# Shaping a minibinder for a PadR-family regulator

Our target is the bacterial transcription regulator PadR N-terminal domain-containing protein.

Target sequence: MGNLYRFIEPVVLFLLREKQGSYGYELVGELQAHALTDTRIEKGALYRTLRALEDNGHVVSNWETTGAGPARRHYQLTSSGARHLEEWAEVLDNLARSMTHFVGEIRDRGRGGTERG

Starting binder sequence: SWAARMADLLRNTSEAEVERRAQAFLRELARARPAPPEAVAVFFAIDNADLPPDTRIRILKLYHREMQPYFQQ

The two are predicted to dock like this:
Amino acid sequence: MGNLYRFIEPVVLFLLREKQGSYGYELVGELQAHALTDTRIEKGALYRTLRALEDNGHVVSNWETTGAGPARRHYQLTSSGARHLEEWAEVLDNLARSMTHFVGEIRDRGRGGTERG
Amino acid sequence: SWAARMADLLRNTSEAEVERRAQAFLRELARARPAPPEAVAVFFAIDNADLPPDTRIRILKLYHREMQPYFQQ
Repeated sequence: MGNLYRFIEPVVLFLLREKQGSYGYELVGELQAHALTDTRIEKGALYRTLRALEDNGHVVSNWETTGAGPARRHYQLTSSGARHLEEWAEVLDNLARSMTHFVGEIRDRGRGGTERG
Repeated sequence: SWAARMADLLRNTSEAEVERRAQAFLRELARARPAPPEAVAVFFAIDNADLPPDTRIRILKLYHREMQPYFQQ
């Protein structure tokens, strides 16, 4: 039920890399657009993820002034954060391979008696 | 359910012990050979847990290592 909004962490890391940094409010919209599931992602979950990533040194943040508006918190990926994203890529690749293998077994065993014809 | 047990373990175990206990749990899971949806739900319990990012990734790597024989039969 709520467990399909997972992968917030790798998607956030990916977006920060691709955008070369981003503001929190922009990440909310981008994360929802790049969600790997159709589950709504709460703003609180995003900010908790950013805080945890910063605590582990994978993200840094600072206040930036855009000239005309109020200061906004800008997040950037660190070098350790980029490496952490690569570790996530390995984890996701392993999961995908396991799922693909299992799908193949389902189809092969279900097809074994009918495909010969 | 196995996923609920993993979530409970991750929530109630100190950071110092959580990787060791998760590994032991995953070994037990692999030996029990649960239905595939239940095995996959354990992966997502780890992803959804309130864990430090470095701890989560290490436990997810343990998941792959311990569960690989189960998925590949």

Every structure and every effect on binding described here is computed, not measured.

## The polar contacts of helix 4

We begin with D54Q. The binder's Asp54 hydrogen-bonds to the target's His58 and, through its own backbone, to the target's Asn56. Predicted binding is sharply reduced, so the starting design remains the current lead. The variant cannot be placed reliably on the target, leaving no contacts to inspect. Glutamine is longer and uncharged, and either difference might spoil the bond to His58.

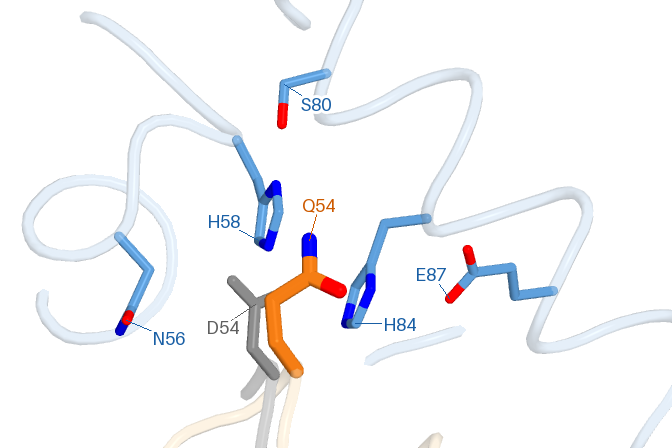
D54Q, with the old side chain in gray, the new in orange, and target residues including Asn56 and His58 in blue. Only one of the repeated predictions is pictured each time, with dashes for its possible hydrogen bonds; the text goes by what most predictions agree on, which may be fewer bonds.

Round two is P53A+D54E+R56K. Besides Asp54, this changes the binder's Pro53, nestled against target Glu9, Ala52, Leu53 and Asn56, and its Arg56, which forms a salt bridge with target Glu9 and leans on Trp88. Predicted binding is greatly reduced, and no dependable complex emerges. Both charges are preserved, so shape and reach probably matter, though we cannot single out one swap.

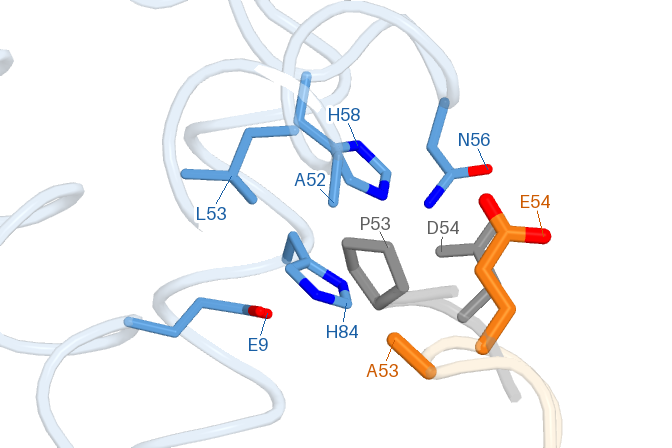
P53A and D54E, near target Glu9, Ala52, Leu53, Asn56 and His58.

Next comes N48H+R56Q. The binder's Asn48 only grazes target Asn3, Tyr5 and Arg6, while its Arg56 holds the bridge to Glu9. The pair leaves predicted binding much reduced, with no trustworthy placement. A neutral glutamine cannot form that salt bridge, which is a plausible cause, but the histidine may contribute.

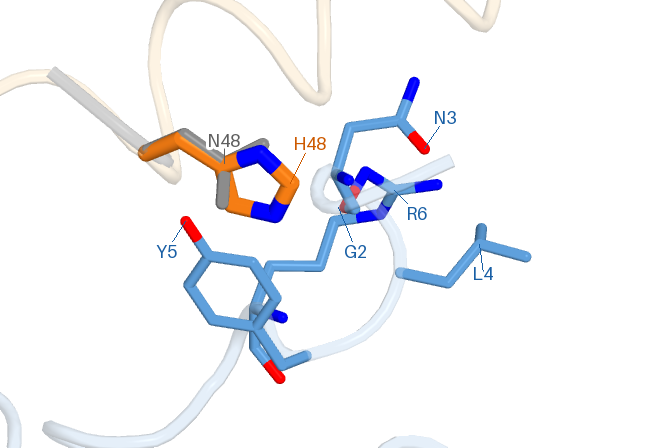
N48H, laid onto the earlier design's pose, beside target residues Gly2 through Arg6.

## The target's N-terminal loop and the salt bridges

Round four takes us along helix 3 to F44A. The binder's Phe44 rests against the target's Phe7. Predicted binding is improved, and this variant becomes the current lead. Ala44 now touches target Tyr5, as does the binder's Val40, while its Asp47 and Asn48 gain hydrogen bonds to the target backbone at Arg6 and Leu4, respectively. Removing the ring seems to let the loop settle against the helix.

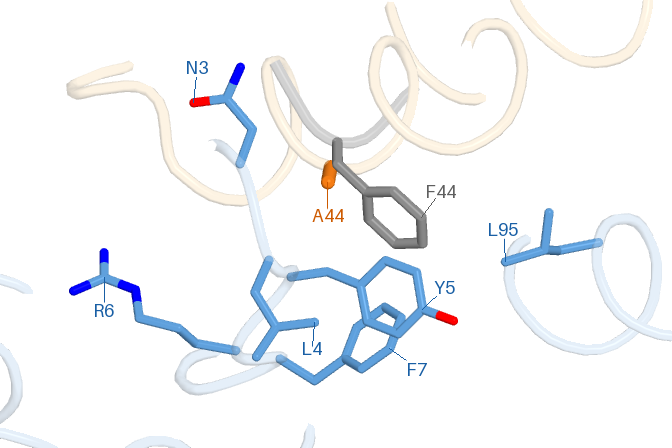
F44A, with target residues Asn3 through Phe7 and Leu95.

With Ala44 in place, consider K61N. The binder's Lys61 makes a salt bridge with the target's Glu87. Here predicted binding is steeply reduced, and the binder's position becomes uncertain. Asparagine is short and neutral, so it presumably cannot replace that pairing of charges.

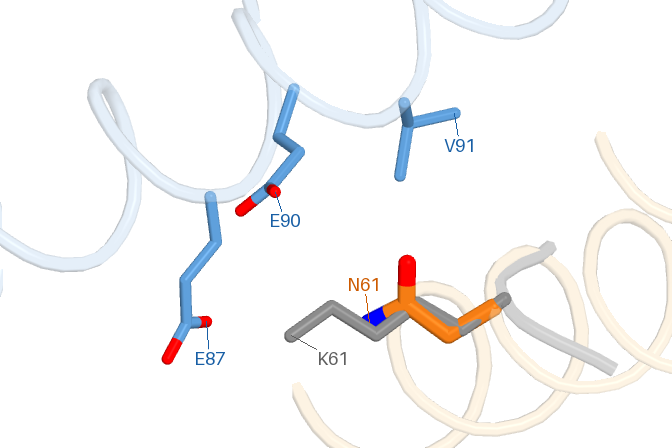
K61N, facing target Glu87, Glu90 and Val91.

Round six, R56G, changes the binder arginine that meets target Glu9 and Trp88, this time by itself. The result is greatly reduced predicted binding, without a credible bound arrangement. Glycine offers neither charge nor packing surface, and it may also loosen the helix.

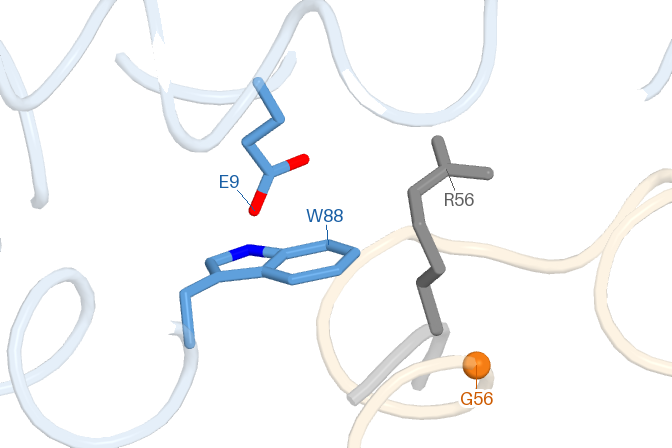
R56G, opposite target Glu9 and Trp88.

Now take N48D+H64A. In the current lead, Asn48 hydrogen-bonds to the target's Arg6 and Leu4 backbone, and His64 lies against target Asn94. Together they give improved predicted binding, and both are carried forward. Asp48 forms a salt bridge with Arg6, and Ala64 still touches Asn94. The binder's Phe43 picks up target Leu92, although its Asp47 loses the bond to the Arg6 backbone and its Pro53 parts from target His84. The new charge pair is an attractive explanation, but this round does not separate the two swaps.

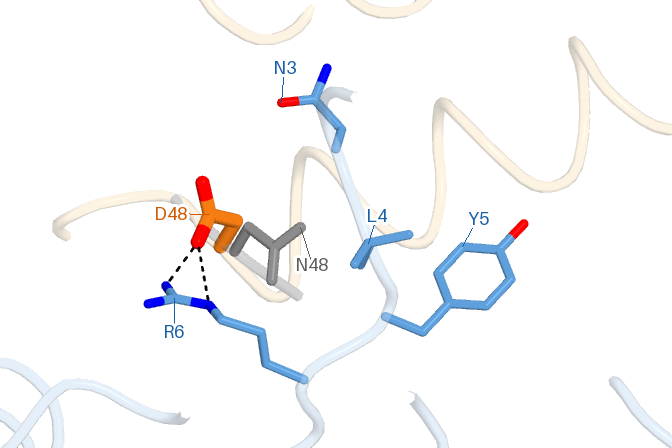
N48D, alongside target Asn3, Leu4, Tyr5 and Arg6.

## The hydrophobic face and its borders

Round eight is V40F, where the binder's valine touches target Tyr5 and Met99. Predicted binding is reduced, so the valine stays. Yet the ring reaches target Leu95, Ser98, Met99 and Phe102, and the residue's backbone hydrogen-bonds to Tyr5. Other contacts appear too, while the binder's Phe43 loses target Leu92. The contacts do not readily explain this result: touching more of the target is no guarantee.

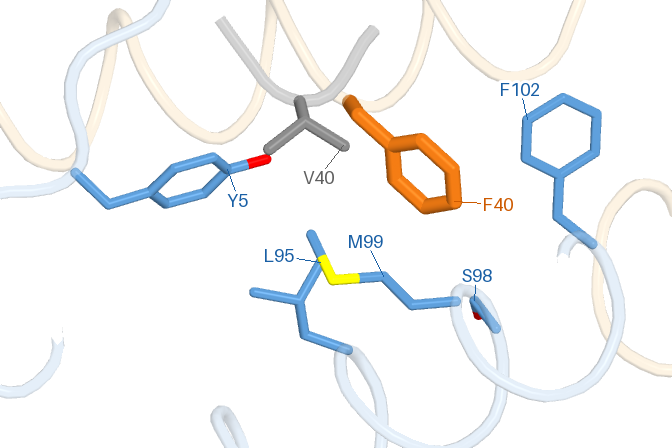
V40F, among target Tyr5, Leu95, Ser98, Met99 and Phe102.

What about F43Y+K61Y? The binder's Phe43 sits among target Phe7, Leu92 and Leu95, and its Lys61 pairs with Glu87. Predicted binding is heavily reduced, and the model finds no convincing fit. One swap may push a hydroxyl into greasy surroundings, and the other removes a positive charge. Either could be responsible.

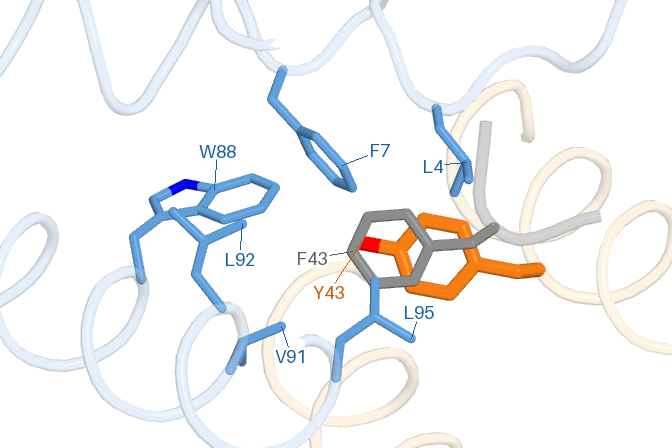
F43Y, surrounded by target residues including Phe7, Leu92 and Leu95.

Round ten combines D48N+D54A+L60Y. On the binder, Asp48 pairs with target Arg6, Asp54 bonds to target Asn56 and His58, and Leu60 presses against target Trp88 and Val91. We see strongly reduced predicted binding and no reliable structure for the complex. Two acidic groups disappear as a bulky ring arrives, so the cause cannot be assigned.

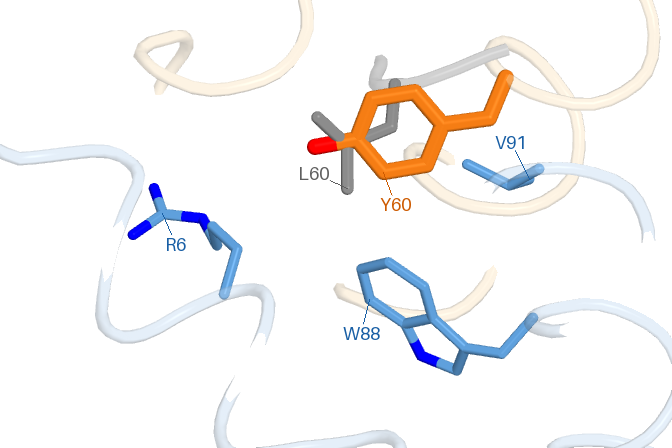
L60Y, with target Arg6, Trp88 and Val91.

Then comes A44F, restoring phenylalanine where the binder's alanine touches target Tyr5. Predicted binding is reduced, and we keep Ala44. The ring contacts target Arg6 and Phe7, but the binder's Val40 loses Tyr5. As in round four, a small side chain appears to accommodate this loop better.

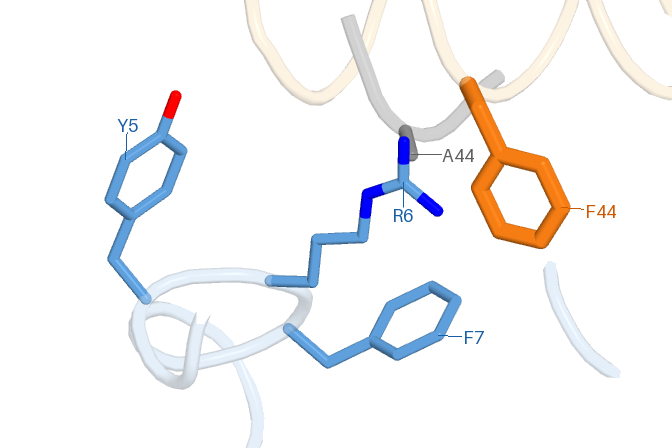
A44F, beside target Tyr5, Arg6 and Phe7.

In round twelve, L60Y+K61R changes the binder leucine lying on target Trp88 and Val91 and the lysine paired with Glu87. Predicted binding is reduced by a wide margin, and the docking is unresolved. Arginine keeps the charge, which casts suspicion on crowding by tyrosine, although arginine's different shape could matter as well.

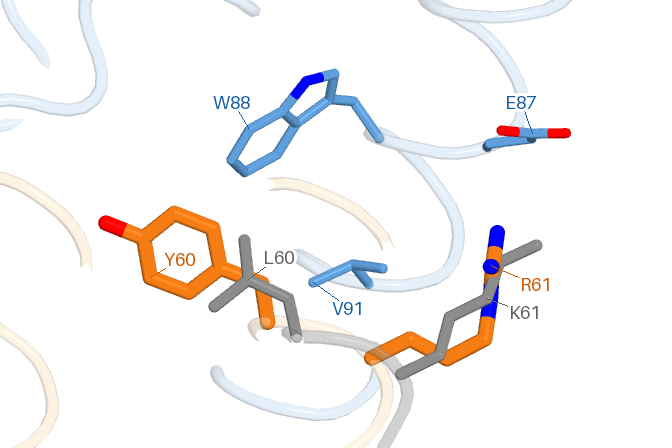
L60Y and K61R, across from target Glu87, Trp88 and Val91.

R56Y puts an aromatic ring in place of the binder arginine contacting target Glu9 and Trp88. This leaves predicted binding severely reduced, with no well-defined complex. Tyrosine could in principle pack against tryptophan, but like glycine it has no positive charge for Glu9, which may be what both variants lack.

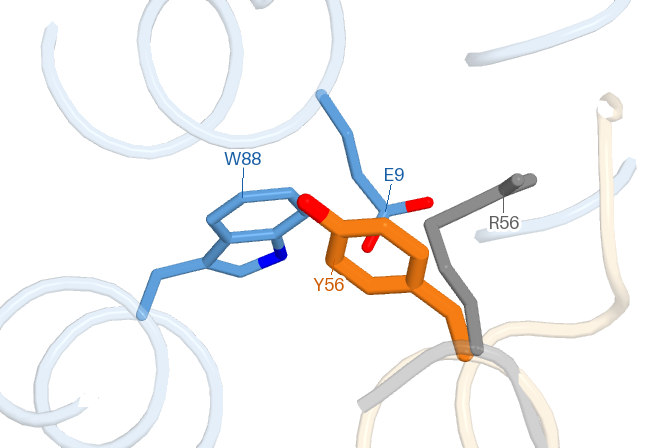
R56Y, superimposed on the earlier design's pose, with target Glu9 and Trp88.

Round fourteen, K61S, returns to the binder lysine that bridges to target Glu87. Predicted binding is sharply reduced, and no placement can be trusted. Serine and asparagine now tell the same story: a short polar group apparently cannot stand in for a long, charged one.

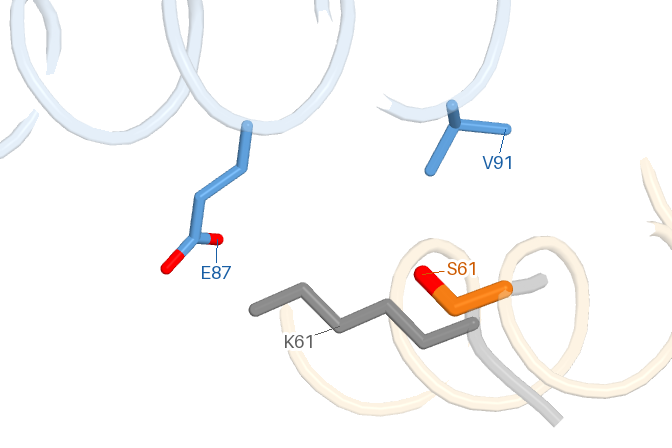
K61S, near target Glu87 and Val91.

## Along the target helix from Trp88 to Phe102

The current lead still carries just F44A+N48D+H64A, and to it we add V40F+D47A+A64N. Its Val40 touches target Tyr5 and Met99, its Asp47 contacts target Phe7 and bonds to that residue's backbone, and its Ala64 meets target Asn94. Predicted binding is improved, and all three swaps join the current lead.

Phe40 now lies against target Leu95 and Met99, Ala47 against Trp88, and Asn64 against Asn94. The binder's Pro37 gains target Phe102 and its Asp48 packs against Arg6, while its Ala44 loses Tyr5. Remember that V40F alone reduced predicted binding. One or both companions therefore seem to matter, either in their own right or by changing how the ring fits.

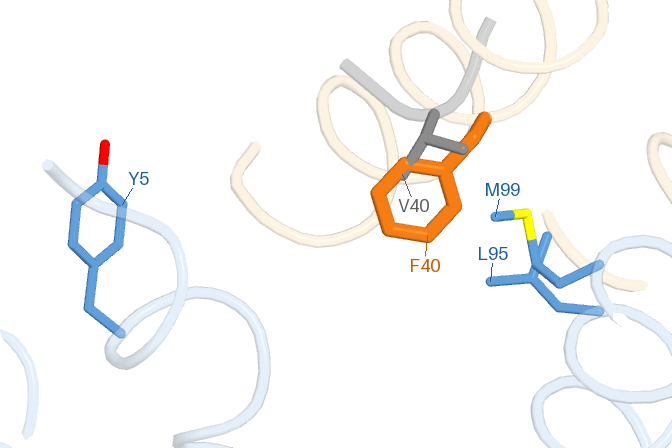
V40F, with target Tyr5, Leu95 and Met99.

Round sixteen is P36V+F40L. The binder's Pro36 rests on target Phe102, and its Phe40 on target Leu95 and Met99. Predicted binding is greatly reduced. Both new residues keep those partners, and although the binder's Pro37 loses Phe102, its Ala44 regains target Tyr5 and its Asn64 bonds to the backbone of target Val91. These modest shifts do not explain so large a drop.

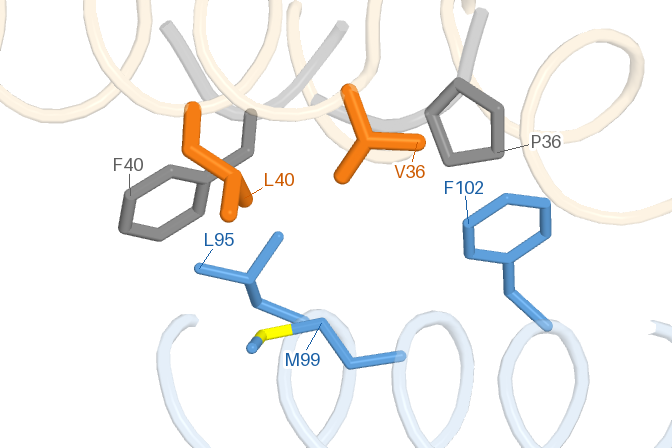
F40L and P36V, against target Leu95, Met99 and Phe102.

Next is L60K, at the binder leucine touching target Trp88 and Val91. With this swap predicted binding is drastically reduced, and we get no dependable view of the interface. The likely cost is placing a charge against a nonpolar patch. Tyrosine, tried here only in combinations, also brings a polar group.

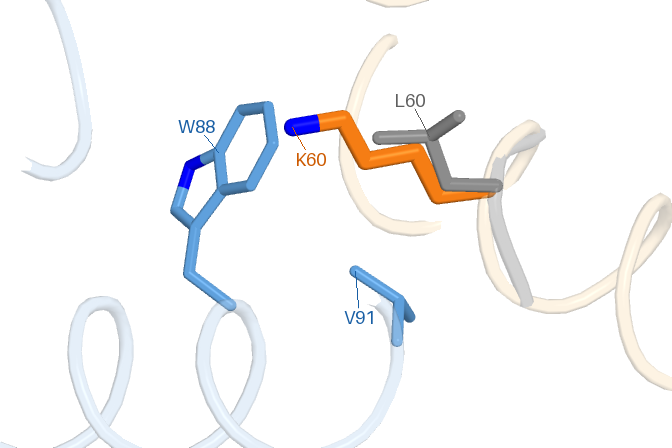
L60K, overlaid on the earlier design's pose, with target Trp88 and Val91.

Round eighteen, F71L, sits near the end of helix 4, where the binder's Phe71 touches target Ser98. Predicted binding is improved, making this the current lead. Leu71 keeps the Ser98 contact. Elsewhere, the binder's Gln72 bonds to the backbone of target Asn94, its Asp48 bonds to the backbone of target Phe7, and its Ala44 touches Phe7. Perhaps the smaller side chain lets the binder seat more closely.

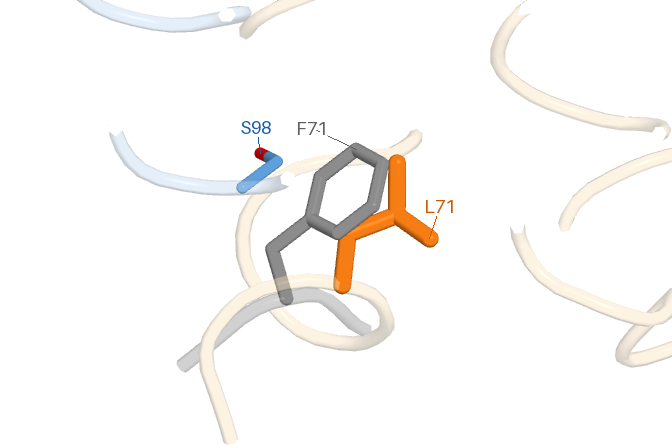
F71L, next to target Ser98.

Now consider Q68F, where the binder's glutamine just brushes target Asn94. Predicted binding is reduced, so Gln68 stays. The ring reaches target Leu95 and Ser98, and the binder's Leu71 gains target Arg97. However, the binder's Phe40 loses Ser98, and both it and Pro37 lose target Phe102. The added ring may compete with helix 3 for the same surface.

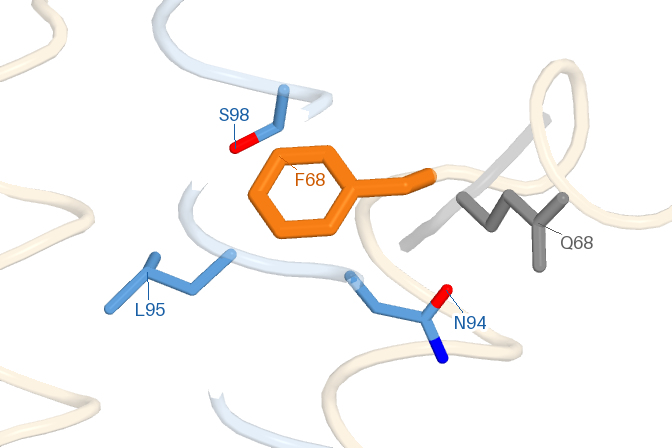
Q68F, facing target Asn94, Leu95 and Ser98.

## The interface as a whole

The best variant in this series comes from round eighteen. It differs from the start by V40F+F44A+D47A+N48D+H64N+F71L, its predicted binding is greatly improved, and its interface is modelled with confidence.

Final binder sequence: SWAARMADLLRNTSEAEVERRAQAFLRELARARPAPPEAFAVFAAIADADLPPDTRIRILKLYNREMQPYLQQ

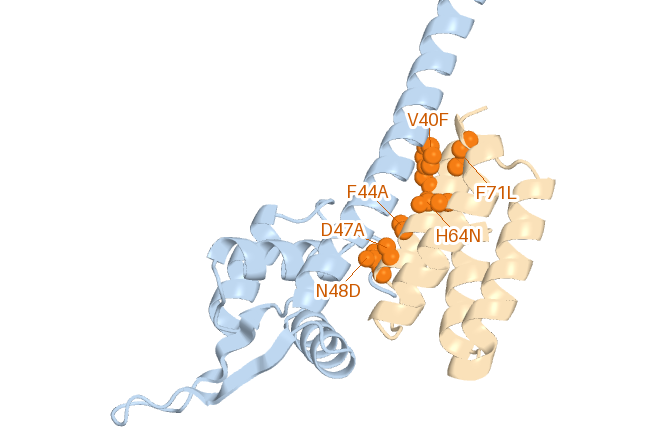
The whole final complex, with the target pale blue, the binder pale orange, and side chains that differ from the start as orange spheres.

So what does this target want? On the binder's helix 4, the predictions favor arginine at 56 for target Glu9 and Trp88, lysine at 61 for target Glu87, and aspartate at 54 for target His58. Among these sit the binder's nonpolar Pro53, Ile57 and Leu60, the latter two covering target Trp88 and Val91. Single swaps support the choices at 54, 56, 60 and 61, whereas Pro53 changes only in combination and Ile57 is never varied.

On helix 3, the predictions favor a small residue at 44, beside the target's loop. The best design also has Phe43 against target Phe7, Leu92 and Leu95, Pro36 and Pro37 on target Phe102, and Asp48 bonding to the loop's backbone. The binder's Phe40, Ala47 and Asn64 are favored as a set, and at the far end of helix 4, leucine is preferred to phenylalanine at 71.

The predictions argue against removing the charges at binder positions 54, 56 and 61, putting a charge at 60, or placing a bulky ring at 44 or 68, even where it makes new contacts.